The target is MCON_1367, an archaeal protein of the UPF0235 family. The site for this antibody Fv spans parts of two helices and their neighbouring loops.

Target sequence: MDYAEALDSHPLGCIIRFEVVPGSSRLAVPSGFNPWRRSLEARLTEKPSRGRANRQLVEELARILGVDESGIEVIKGEKSGRKLLLVKGIEKDRAVLILKPLLDQ

Starting Fv: VH: QVQLVQSGAEVKKPGASVKVSCKASGYTSTNYVMNWVRQATGQGLEWMGWIFFSSGRTGYAQKFQGRVTMTRNTSISTAYMELSSLRSEDTAVYYCARNLGAIINSGMGYWGQGTTVTVSS VL: QSVLTQPPSVSAAPGQKVTISCSGSSSNIGKGLVSWYQQLPGTAPKLLIYDNSKRASGIPDRFSGSKSGTSATLGITGLQTGDEADYYCGTVDLRRGVNWVFGGGTKLTVL

Computed backbone of the complex, before any changes:
């Protein structure tokens, strides 16, 4: 699995493609990889309304990557299950280094 | 080159508080993580908490929750650690340690010289 | 009790090789980036290895690091008397927030 396909380099850090399932019984970020859409998967316990699912995704991703959550922004798909996140403060290769062991489990 | 210079040694009585400062020089970015780590004589390293310097967000080790406060002053590039309700077990060298980047997960690449805090009656 | 387990001491002759182990769990070494620190007597710790296997600036290539599963290893070849020090592994633990944890330290003696 080439999980790096879900990430693109950006001058401020990296962009990560996510496909999310809100209202799930368990929280998992990441929960998997979709090779067809070249995106990471996430399961969120928050409901999709009023930005709660997006906030949970941002908070959990910041915790996993060790970045300040104020540096994570949903740049596309704010009201969609398919999202692009700008993650400031971490380069693509380091983000993959952190995320890959979580996906290989 | 990044240098971290800490405030001088402190002698305190039980029940007092201590505030240690850590001034960063040689670089003006505020986008970094500062840790505080202590070491009692003959003992290992004990992590106390981190602070994101730009936002001021903190995370504390459970052992110190309620007794430690980490702050910073971005205009003078200085981080602070205050430990209250001091006990003899708090006698240690206290280090500030800055990560090699803007993430908590990276290695602590720059260390202050240490501040000895002695708690005795 | 340190969260990460290291042997208390190791020793070898000048010119030889040692390894120092660091055992943790899925919540720390399994998910975090491992770093290694050298502490010479009376001094602050110094970063040797970060991001599991990268050498810090100015660290000679006889120092190496690796990680497998929930364990990490520091390797030191061509031992010199100046390598006598305490060595610590460290990483983040993700069980509750994002907390740093360290091993208990390993005293290296060069005989």
């Amino acid at each position: 699995m080439d999980y790096a396909e879900a990430l693109d380099s950006h001058p401020l850090g990296c962009i990560i493609r996510f496909e999310v399932v809100p209202g799930s019984s368990r929280l998992a970020v990441p929960s998997g990889f979709n090779p067809w859409r070249r995106s990471l998967e996430a399961r969120l316990t928050e409901k999709p309304s009023r930005g709660r699912a997006n906030r949970q995704l941002v908070e959990e991703l910041a915790r996993i990557l060790g970045v300040d959550e104020s540096g994570i922004e949903v740049i596309k798909g704010e009201k969609s299950g398919r999202k692009l996140l700008l993650v400031k403060g971490i380069e693509k290769d380091r983000a993959v280094l952190i995320l890959k062991p979580l996906l290989d489990q | 080159q990044v240098q971290l210079v800490q405030s001088g040694a402190e002698v305190k009585k039980p029940g007092a508080s201590v505030k240690v400062s850590c001034k960063a020089s040689g670089y003006t970015s505020t986008n970094y993580v500062m840790n505080w780590v202590r070491q009692a004589t003959g003992q290992g390293l004990e992590w106390m908490g981190w602070i994101f310097f730009s936002s001021g967000r903190t995370g504390y080790a459970q052992k110190f929750q309620g007794r430690v406060t980490m702050t910073r002053n971005t205009s003078i590039s200085t981080a602070y650690m205050e430990l209250s309700s001091l006990r003899s077990e708090d006698t240690a060298v206290y280090y500030c340690a800055r990560n090699l980047g803007a993430i908590i997960n990276s290695g602590m690449g720059y260390w202050g010289q240490g501040t000895t805090v002695t708690v005795s009656s | 009790q340190s969260v990460l387990t290291q042997p208390p001491s190791v020793s070898a002759a000048p010119g030889q090789k040692v390894t120092i182990s660091c055992s943790g769990s899925s919540s720390n070494i399994g998910k975090g980036l491992v770093s290694w620190y050298q502490q010479l007597p009376g001094t602050a710790p110094k970063l040797l290895i970060y991001d599991n296997s990268k050498r810090a600036s100015g660290i000679p290539d006889r120092f190496s690091g690796s990680k497998s599963g929930t364990s990490a290893t520091l390797g030191i070849t061509g031992l010199q008397t100046g390598d006598e020090a305490d060595y610590y592994c460290g990483t983040v633990d993700l069980r509750r927030g994002v907390n740093w944890v360290f091993g208990g330290g390993t005293k290296l003696t060069v005989l």

Numbering is sequential along each chain. Residues marked heavy or light are the antibody's, and all others are the target's. Every structure and binding change here is a computational prediction, not an observation.

Initially, heavy CDR2 meets Asp68, heavy CDR3 lies across Gly66 and Ile90, and the light chain reaches both helices, including Arg63 and Arg94. Each mutant is compared with the parent sequence, meaning the best design so far, and only improvements are carried forward.

## Mutant 1

Heavy Ser106Tyr/light Tyr50Gln changes a CDR3 residue and a framework residue that both just graze Arg94. Predicted call: far worse. The mutant cannot be placed reliably on the target, so there are no contacts to explain why.

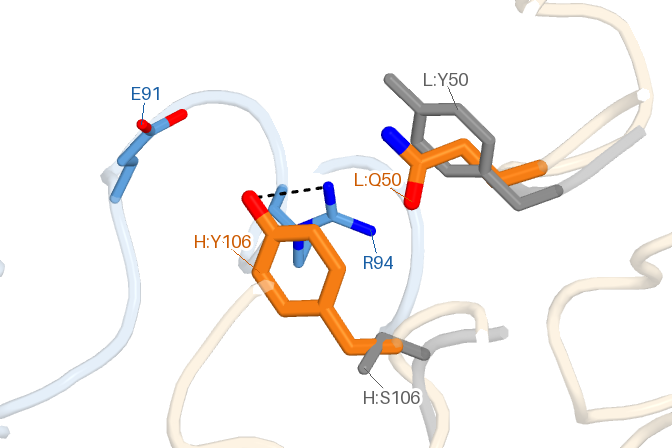
Heavy Ser106Tyr/light Tyr50Gln near Glu91 and Arg94, with old side chains gray, new ones orange and target residues blue. Throughout, dashed lines are the polar contacts of just the one model drawn; the text goes by what most predictions agree on, which may be fewer bonds.

## Mutant 2

Heavy Gly101Phe/Ile103Thr alters CDR3, where the glycine has no steady contact and the isoleucine rests against Gly66, Val67, Ile90 and Arg94. The computed outcome is a gain in binding, and this becomes the parent sequence.

Heavy Phe101 now lies against Arg94, while heavy Thr103 hydrogen-bonds to it and still touches Ile90. The backbones of heavy Asn105 and light Gly97 gain bonds to Arg94 and Arg63, respectively. Arginine offers both a flat face and polar edges, so a ring plus a hydroxyl plausibly suits it, though neither change is tested alone.

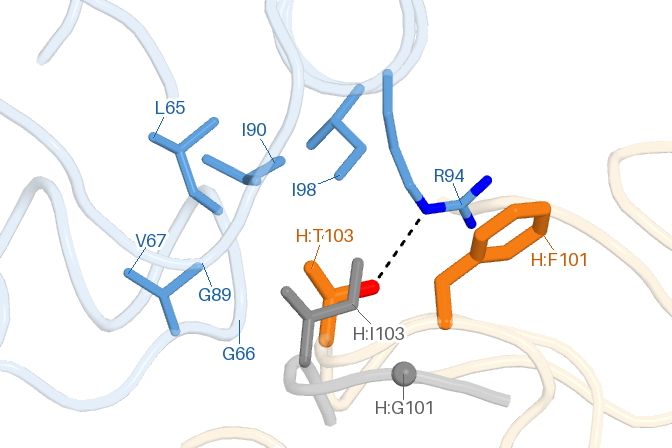
Heavy Gly101Phe/Ile103Thr with Gly66, Val67, Ile90 and Arg94.

## Mutant 3

In light Lys31Leu/Leu94Tyr, the old CDR1 lysine touches Leu102, and the old CDR3 leucine bonds to Arg63 through its backbone. My guess, going by the prediction, is that the pair strengthens binding. Both changes join the parent sequence.

Light Leu31 covers Pro101 as well as Leu102. Light Tyr94 keeps the Arg63 bond, leans on Ile64 and hydrogen-bonds to its backbone. Better coverage of these nonpolar helix residues probably helps.

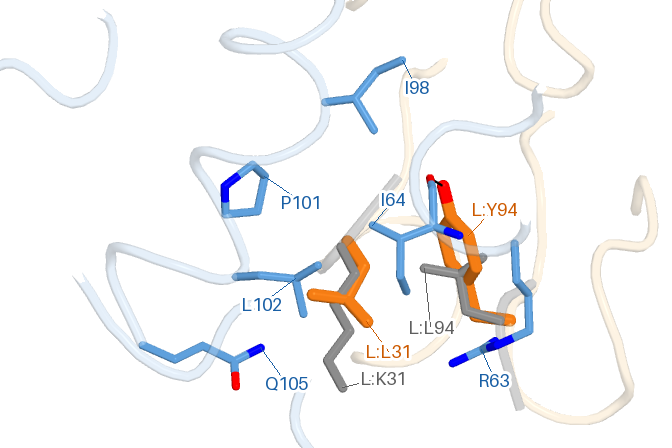
Light Lys31Leu/Leu94Tyr with Arg63, Ile64, Pro101 and Leu102.

## Mutant 4

Heavy Thr103Asp/light Asp51Tyr replaces two partners of Arg94: the hydrogen-bonding threonine and a salt-bridging CDR2 aspartate that also touches Leu97. There is reason to expect weaker binding.

Heavy Asp103 sits against nonpolar Ile90 and Ile98, and light Tyr51 touches Arg94 and Leu97 without a countercharge. Losing the salt bridge and putting an acid on a greasy surface could both be costly.

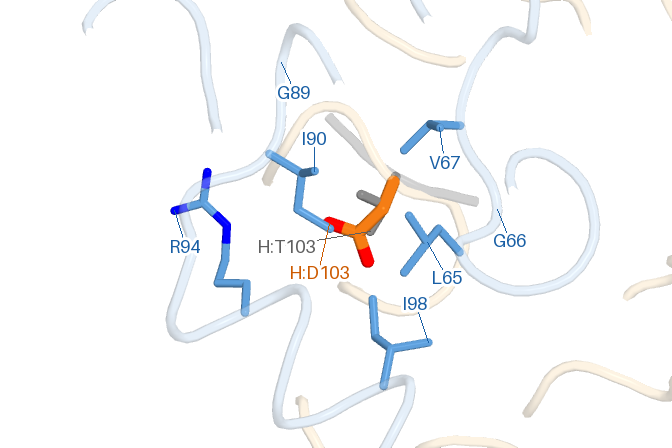
Heavy Thr103Asp with Ile90, Arg94 and Ile98.

## Mutant 5

Light Asp51Glu/Val98Ile lengthens the acid paired with Arg94 and the CDR3 side chain touching Arg63. Carrying these changes, the binder is predicted to attach about as firmly, so the parent sequence stays.

Both new residues keep the old contacts, as conservative swaps often do. Small packing gains elsewhere may offset the lost bond from heavy Thr103 to Arg94.

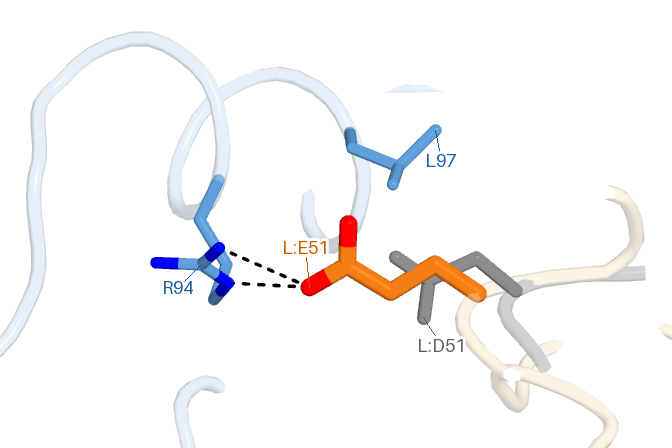
Light Asp51Glu with Arg94 and Leu97.

## Mutant 6

Heavy Thr103Gln/light Val98Trp enlarges the threonine at Ile90 and Arg94 and the valine at Arg63. Predicted classification: strongly affinity-reducing.

Heavy Gln103 adds a bond to the Gly89 backbone, and light Trp98 reaches Ile64. However, light Tyr94 loses its bonds to Arg63 and Ile64, and heavy Asn105 its bond to Leu65. The added bulk may displace well-seated neighbours.

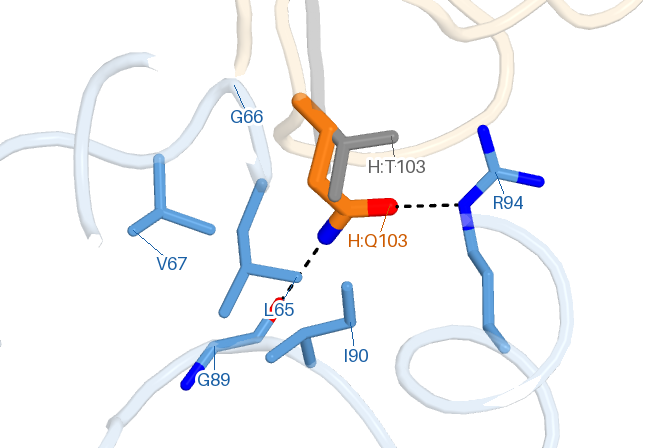
Heavy Thr103Gln with Gly66, Gly89, Ile90 and Arg94.

## Mutant 7

Heavy Arg57Leu/Ser106Asn removes the CDR2 arginine that salt-bridges Asp68 and Glu69, and enlarges the serine beside Arg94. Predicted call: far worse. No dependable binding geometry emerges, so lost charge pairing and a disturbed CDR3 are only possibilities.

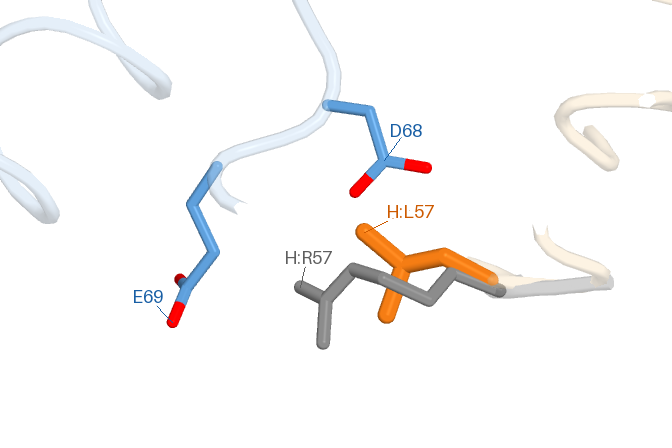
Heavy Arg57Leu laid onto the parent's pose, with Asp68 and Glu69.

## Mutant 8

Heavy Phe52Met/light Leu31Trp changes the CDR2 ring against Val67 and Asp68 and the leucine over Pro101 and Leu102. The modelled outcome is a loss of binding.

Heavy Met52 keeps the same partners, but light Trp31 touches only Leu102. Tryptophan may fit this patch less neatly, and flexible methionine may be a poor substitute for a rigid ring.

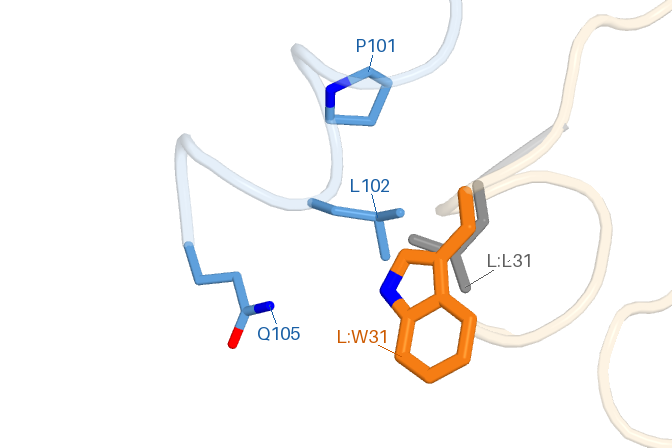
Light Leu31Trp with Pro101, Leu102 and Gln105.

## Mutant 9

Heavy Arg57Asn/Ser106Gln puts amides in place of the arginine bridging Asp68 and Glu69 and the serine skimming Arg94. From the prediction, my guess is that this greatly weakens binding.

Heavy Asn57 hydrogen-bonds to Asp68 and heavy Gln106 to Arg94. The arginine's salt bridges are gone, heavy Asn105 leaves Ile98, and light Leu31 leaves Pro101. Those more distant losses suggest that the interface shifts.

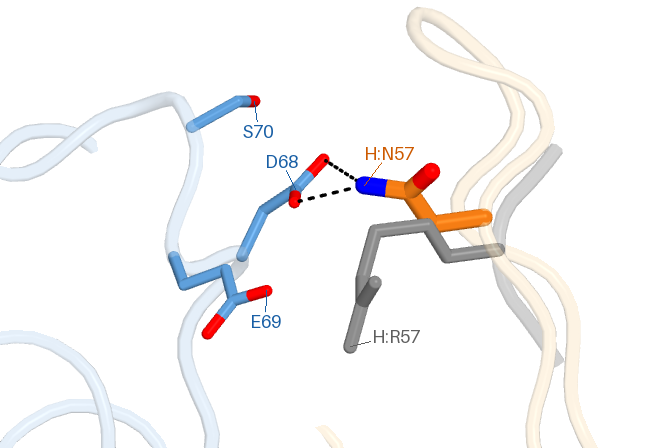
Heavy Arg57Asn with Asp68, Glu69 and Ser70.

## Mutant 10

Heavy Phe52Thr/light Asp51His replaces the ring on Val67 and Asp68 and the acid paired with Arg94. There is reason to expect much weaker binding. The complex is too uncertain to read, but giving up packing and a salt bridge together is a plausible cause.

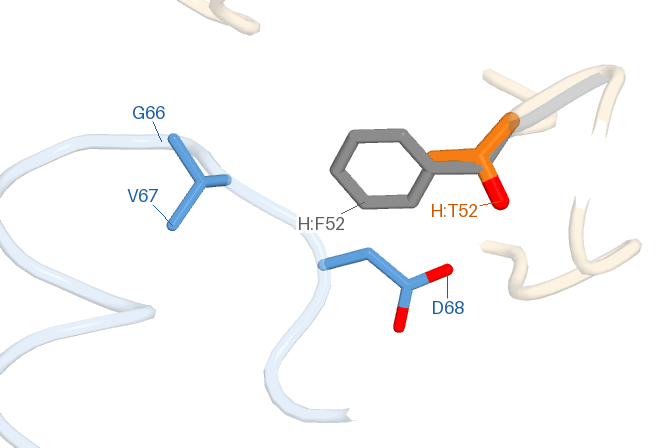
Heavy Phe52Thr laid onto the parent's pose, with Gly66, Val67 and Asp68.

## Mutant 11

Heavy Ser54Asp/light Trp100Phe changes residues in heavy CDR2 and light CDR3 that have no consistent target contact. With this pair, the binder is predicted to attach more firmly, and it becomes the parent sequence.

Neither new residue makes steady contact either. Heavy Thr103 switches its hydrogen bonding from Arg94 to the backbone of Leu65 and Gly66, while heavy Asn105 loses its Leu65 bond and its packing against Ile98. The effect may be indirect, and the contacts do not clearly explain it.

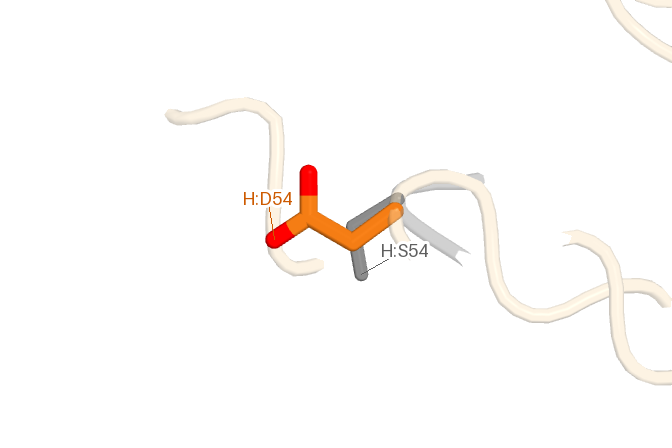
Heavy Ser54Asp, with no target residue near enough to draw.

## Mutant 12

Heavy Asn105Val/light Val98Trp replaces an asparagine that now only brushes Ile98 and the valine on Arg63. Predicted classification: affinity-reducing.

Heavy Val105 settles against Ile98 and light Trp98 stays on Arg63, but light Tyr94 lets go of Ile64 and heavy Arg57 loses its Asp68 bridge. Light Tyr94 also suffers in mutant 6, which points toward crowding by the tryptophan.

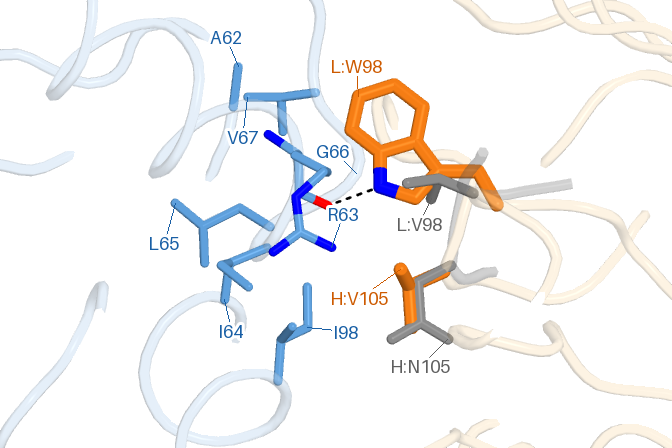
Heavy Asn105Val/light Val98Trp with Arg63, Ile64, Leu65 and Ile98.

## Mutant 13

Heavy Phe101Asp/Ile104Ser makes two CDR3 residues polar: the ring on Arg94 and the isoleucine that touches Gly66 and pairs with its backbone. Predicted call: worse.

Heavy Asp101 salt-bridges Arg94 and heavy Ser104 adds a bond to Gly66, while heavy Thr103 turns from the target backbone back to Arg94. The new polar contacts may not repay the cost of shedding water and losing nonpolar surface.

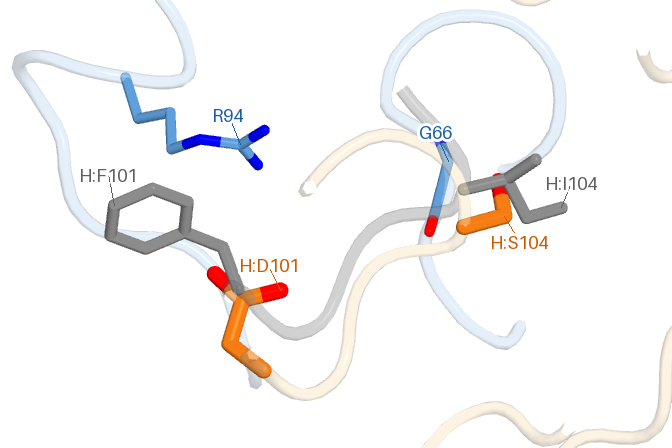
Heavy Phe101Asp/Ile104Ser with Gly66 and Arg94.

## Mutant 14

Heavy Asn105Tyr/light Leu33Ile changes the asparagine near Ile98 and the CDR1 leucine on Leu97. My guess, following the computation, is that binding weakens.

Heavy Tyr105 spreads over Leu65, Gly66 and Ile98, and light Ile33 also reaches Ile98. Meanwhile heavy Arg57 loses its Asp68 bridge, light Leu31 leaves Leu102, and light Tyr94 loses its Ile64 bond. Filling the centre may loosen the edges.

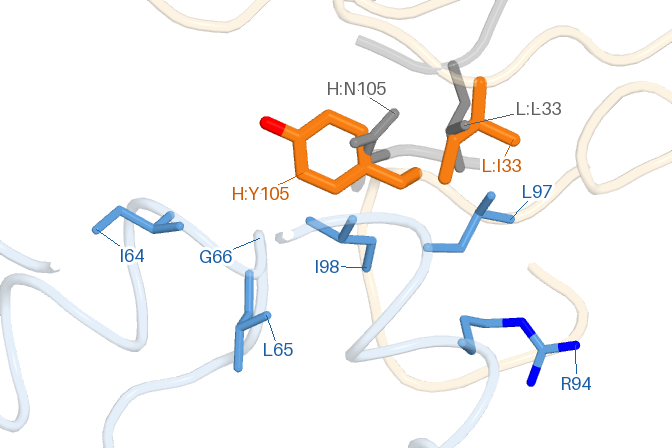
Heavy Asn105Tyr/light Leu33Ile with Leu65, Gly66, Leu97 and Ile98.

## Mutant 15

In heavy Thr103Asp/light Leu33Ile, the old threonine bonds to the Leu65 and Gly66 backbone and touches Ile90 and Ile98, while the leucine touches Leu97. There is reason to expect weaker binding.

Heavy Asp103 salt-bridges Arg94 but gives up the backbone bonds, and light Ile33 adds Ile98. As in mutant 4, aspartate may suit this partly nonpolar spot poorly, and it has no hydroxyl to donate to a backbone carbonyl.

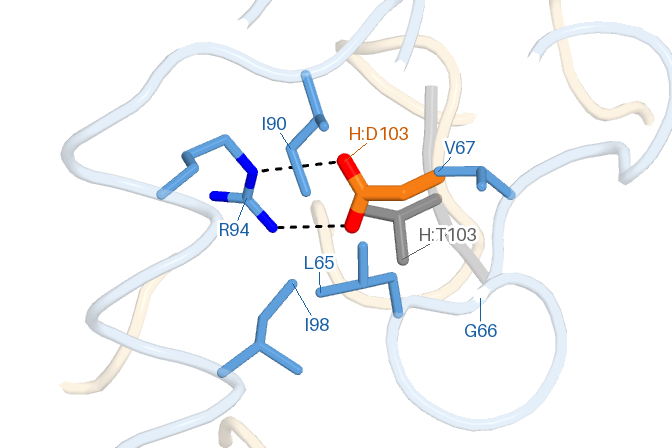
Heavy Thr103Asp with Leu65, Gly66, Ile90 and Arg94.

## Mutant 16

Heavy Phe101Glu/light Leu33Trp replaces the ring on Arg94 and the leucine on Leu97. Carrying both, the binder is expected to attach far less firmly.

Heavy Glu101 bridges to Arg94 but lands near Glu91, which probably repels it. Light Trp33 covers Leu97 and Ile98, yet light Leu31 comes off Pro101 and Leu102, and light Asp51 off Leu97, perhaps through crowding.

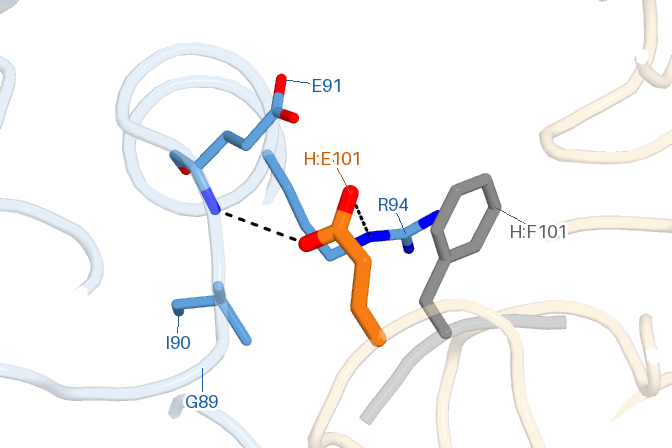
Heavy Phe101Glu with Ile90, Glu91 and Arg94.

## Mutant 17

Light Leu33Ser/Val98Asp puts polar groups where leucine meets Leu97 and valine meets Arg63. The predicted outcome is a large loss of binding. The mutant has no trustworthy placement, so I can only suspect that an acid near Arg63 fails to make up for lost hydrophobic contact.

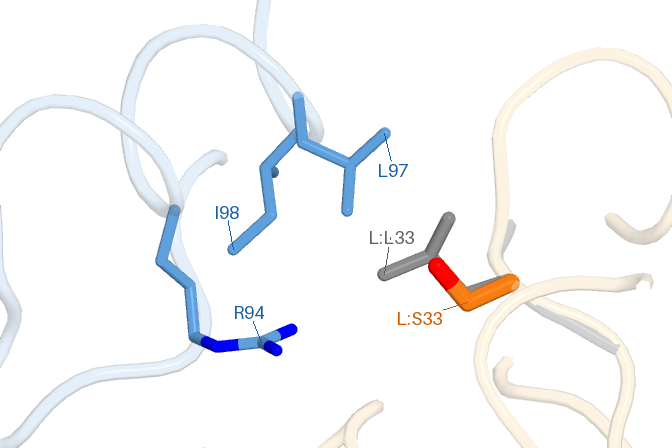
Light Leu33Ser laid onto the parent's pose, with Arg94, Leu97 and Ile98.

## Mutant 18

Heavy Arg57Asn/Ala102Leu replaces the arginine at Asp68 and Glu69 and a CDR3 alanine loosely bordering Gly66, Val67, Gly89 and Ile90. My guess from the prediction is that binding is essentially unchanged, and the parent sequence stays.

Heavy Asn57 hydrogen-bonds to Asp68, and heavy Leu102 rests on Gly89. Either the leucine compensates or the arginine is dispensable. That casts suspicion on heavy Ser106Gln in mutant 9, although the parent sequences differ.

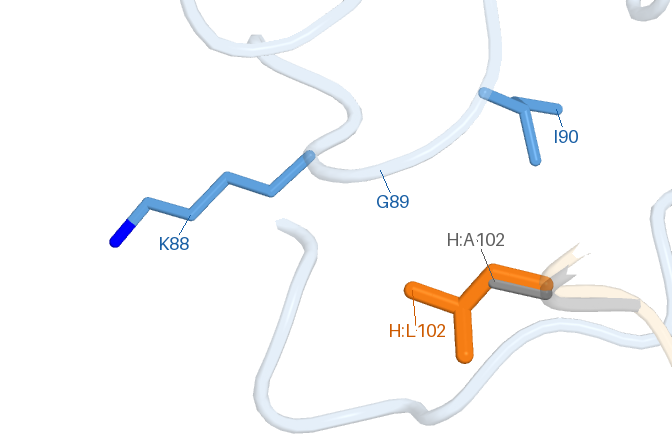
Heavy Ala102Leu with Lys88, Gly89 and Ile90.

## What this target wants

The best design is mutant 11, predicted to bind far better than the start. It carries heavy Ser54Asp/Gly101Phe/Ile103Thr and light Lys31Leu/Leu94Tyr/Trp100Phe.

Final Fv: VH: QVQLVQSGAEVKKPGASVKVSCKASGYTSTNYVMNWVRQATGQGLEWMGWIFFDSGRTGYAQKFQGRVTMTRNTSISTAYMELSSLRSEDTAVYYCARNLFATINSGMGYWGQGTTVTVSS VL: QSVLTQPPSVSAAPGQKVTISCSGSSSNIGLGLVSWYQQLPGTAPKLLIYDNSKRASGIPDRFSGSKSGTSATLGITGLQTGDEADYYCGTVDYRRGVNFVFGGGTKLTVL

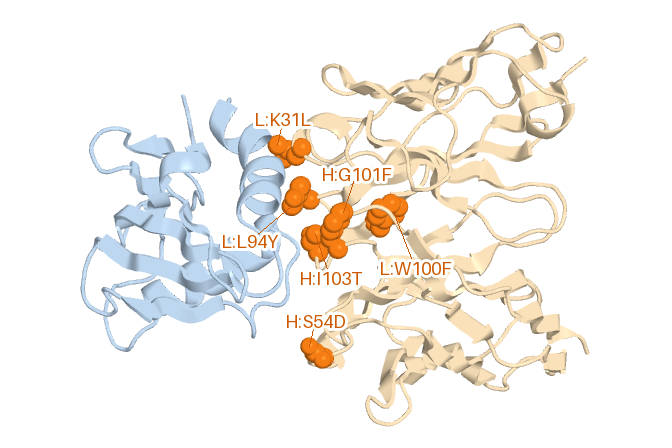
The final complex, with the target pale blue, the binder pale orange and side chains that differ from the start as orange spheres.

Because changes come in pairs, preferences at single positions are inferences. At the centre, the predictions favor meeting Arg94 with an aromatic ring at heavy 101 and an acid at light 51. They favor a small hydroxyl side chain at heavy 103, which touches Ile90 and Ile98 while bonding to the Leu65 and Gly66 backbone, with heavy Ile104 pairing to Gly66 alongside.

Along the helices, they favor moderate aliphatic side chains: light Leu31 on Pro101 and Leu102, light Leu33 on Leu97, and valine or isoleucine at light 98 on Arg63. Light Tyr94 holds Ile64. The loop around Asp68 is best served by heavy Phe52, heavy Ser55 and a positive or hydrogen-bonding residue at heavy 57. Heavy Asp54 and light Phe100 are favored together despite lacking steady contact.

The predictions disfavor designs with acids at heavy 101 or 103, anything tested larger than serine at heavy 106, valine or tyrosine at heavy 105, or tryptophan at light 31, 33 or 98. Extra bulk or a new salt bridge tends not to pay when it unseats contacts elsewhere.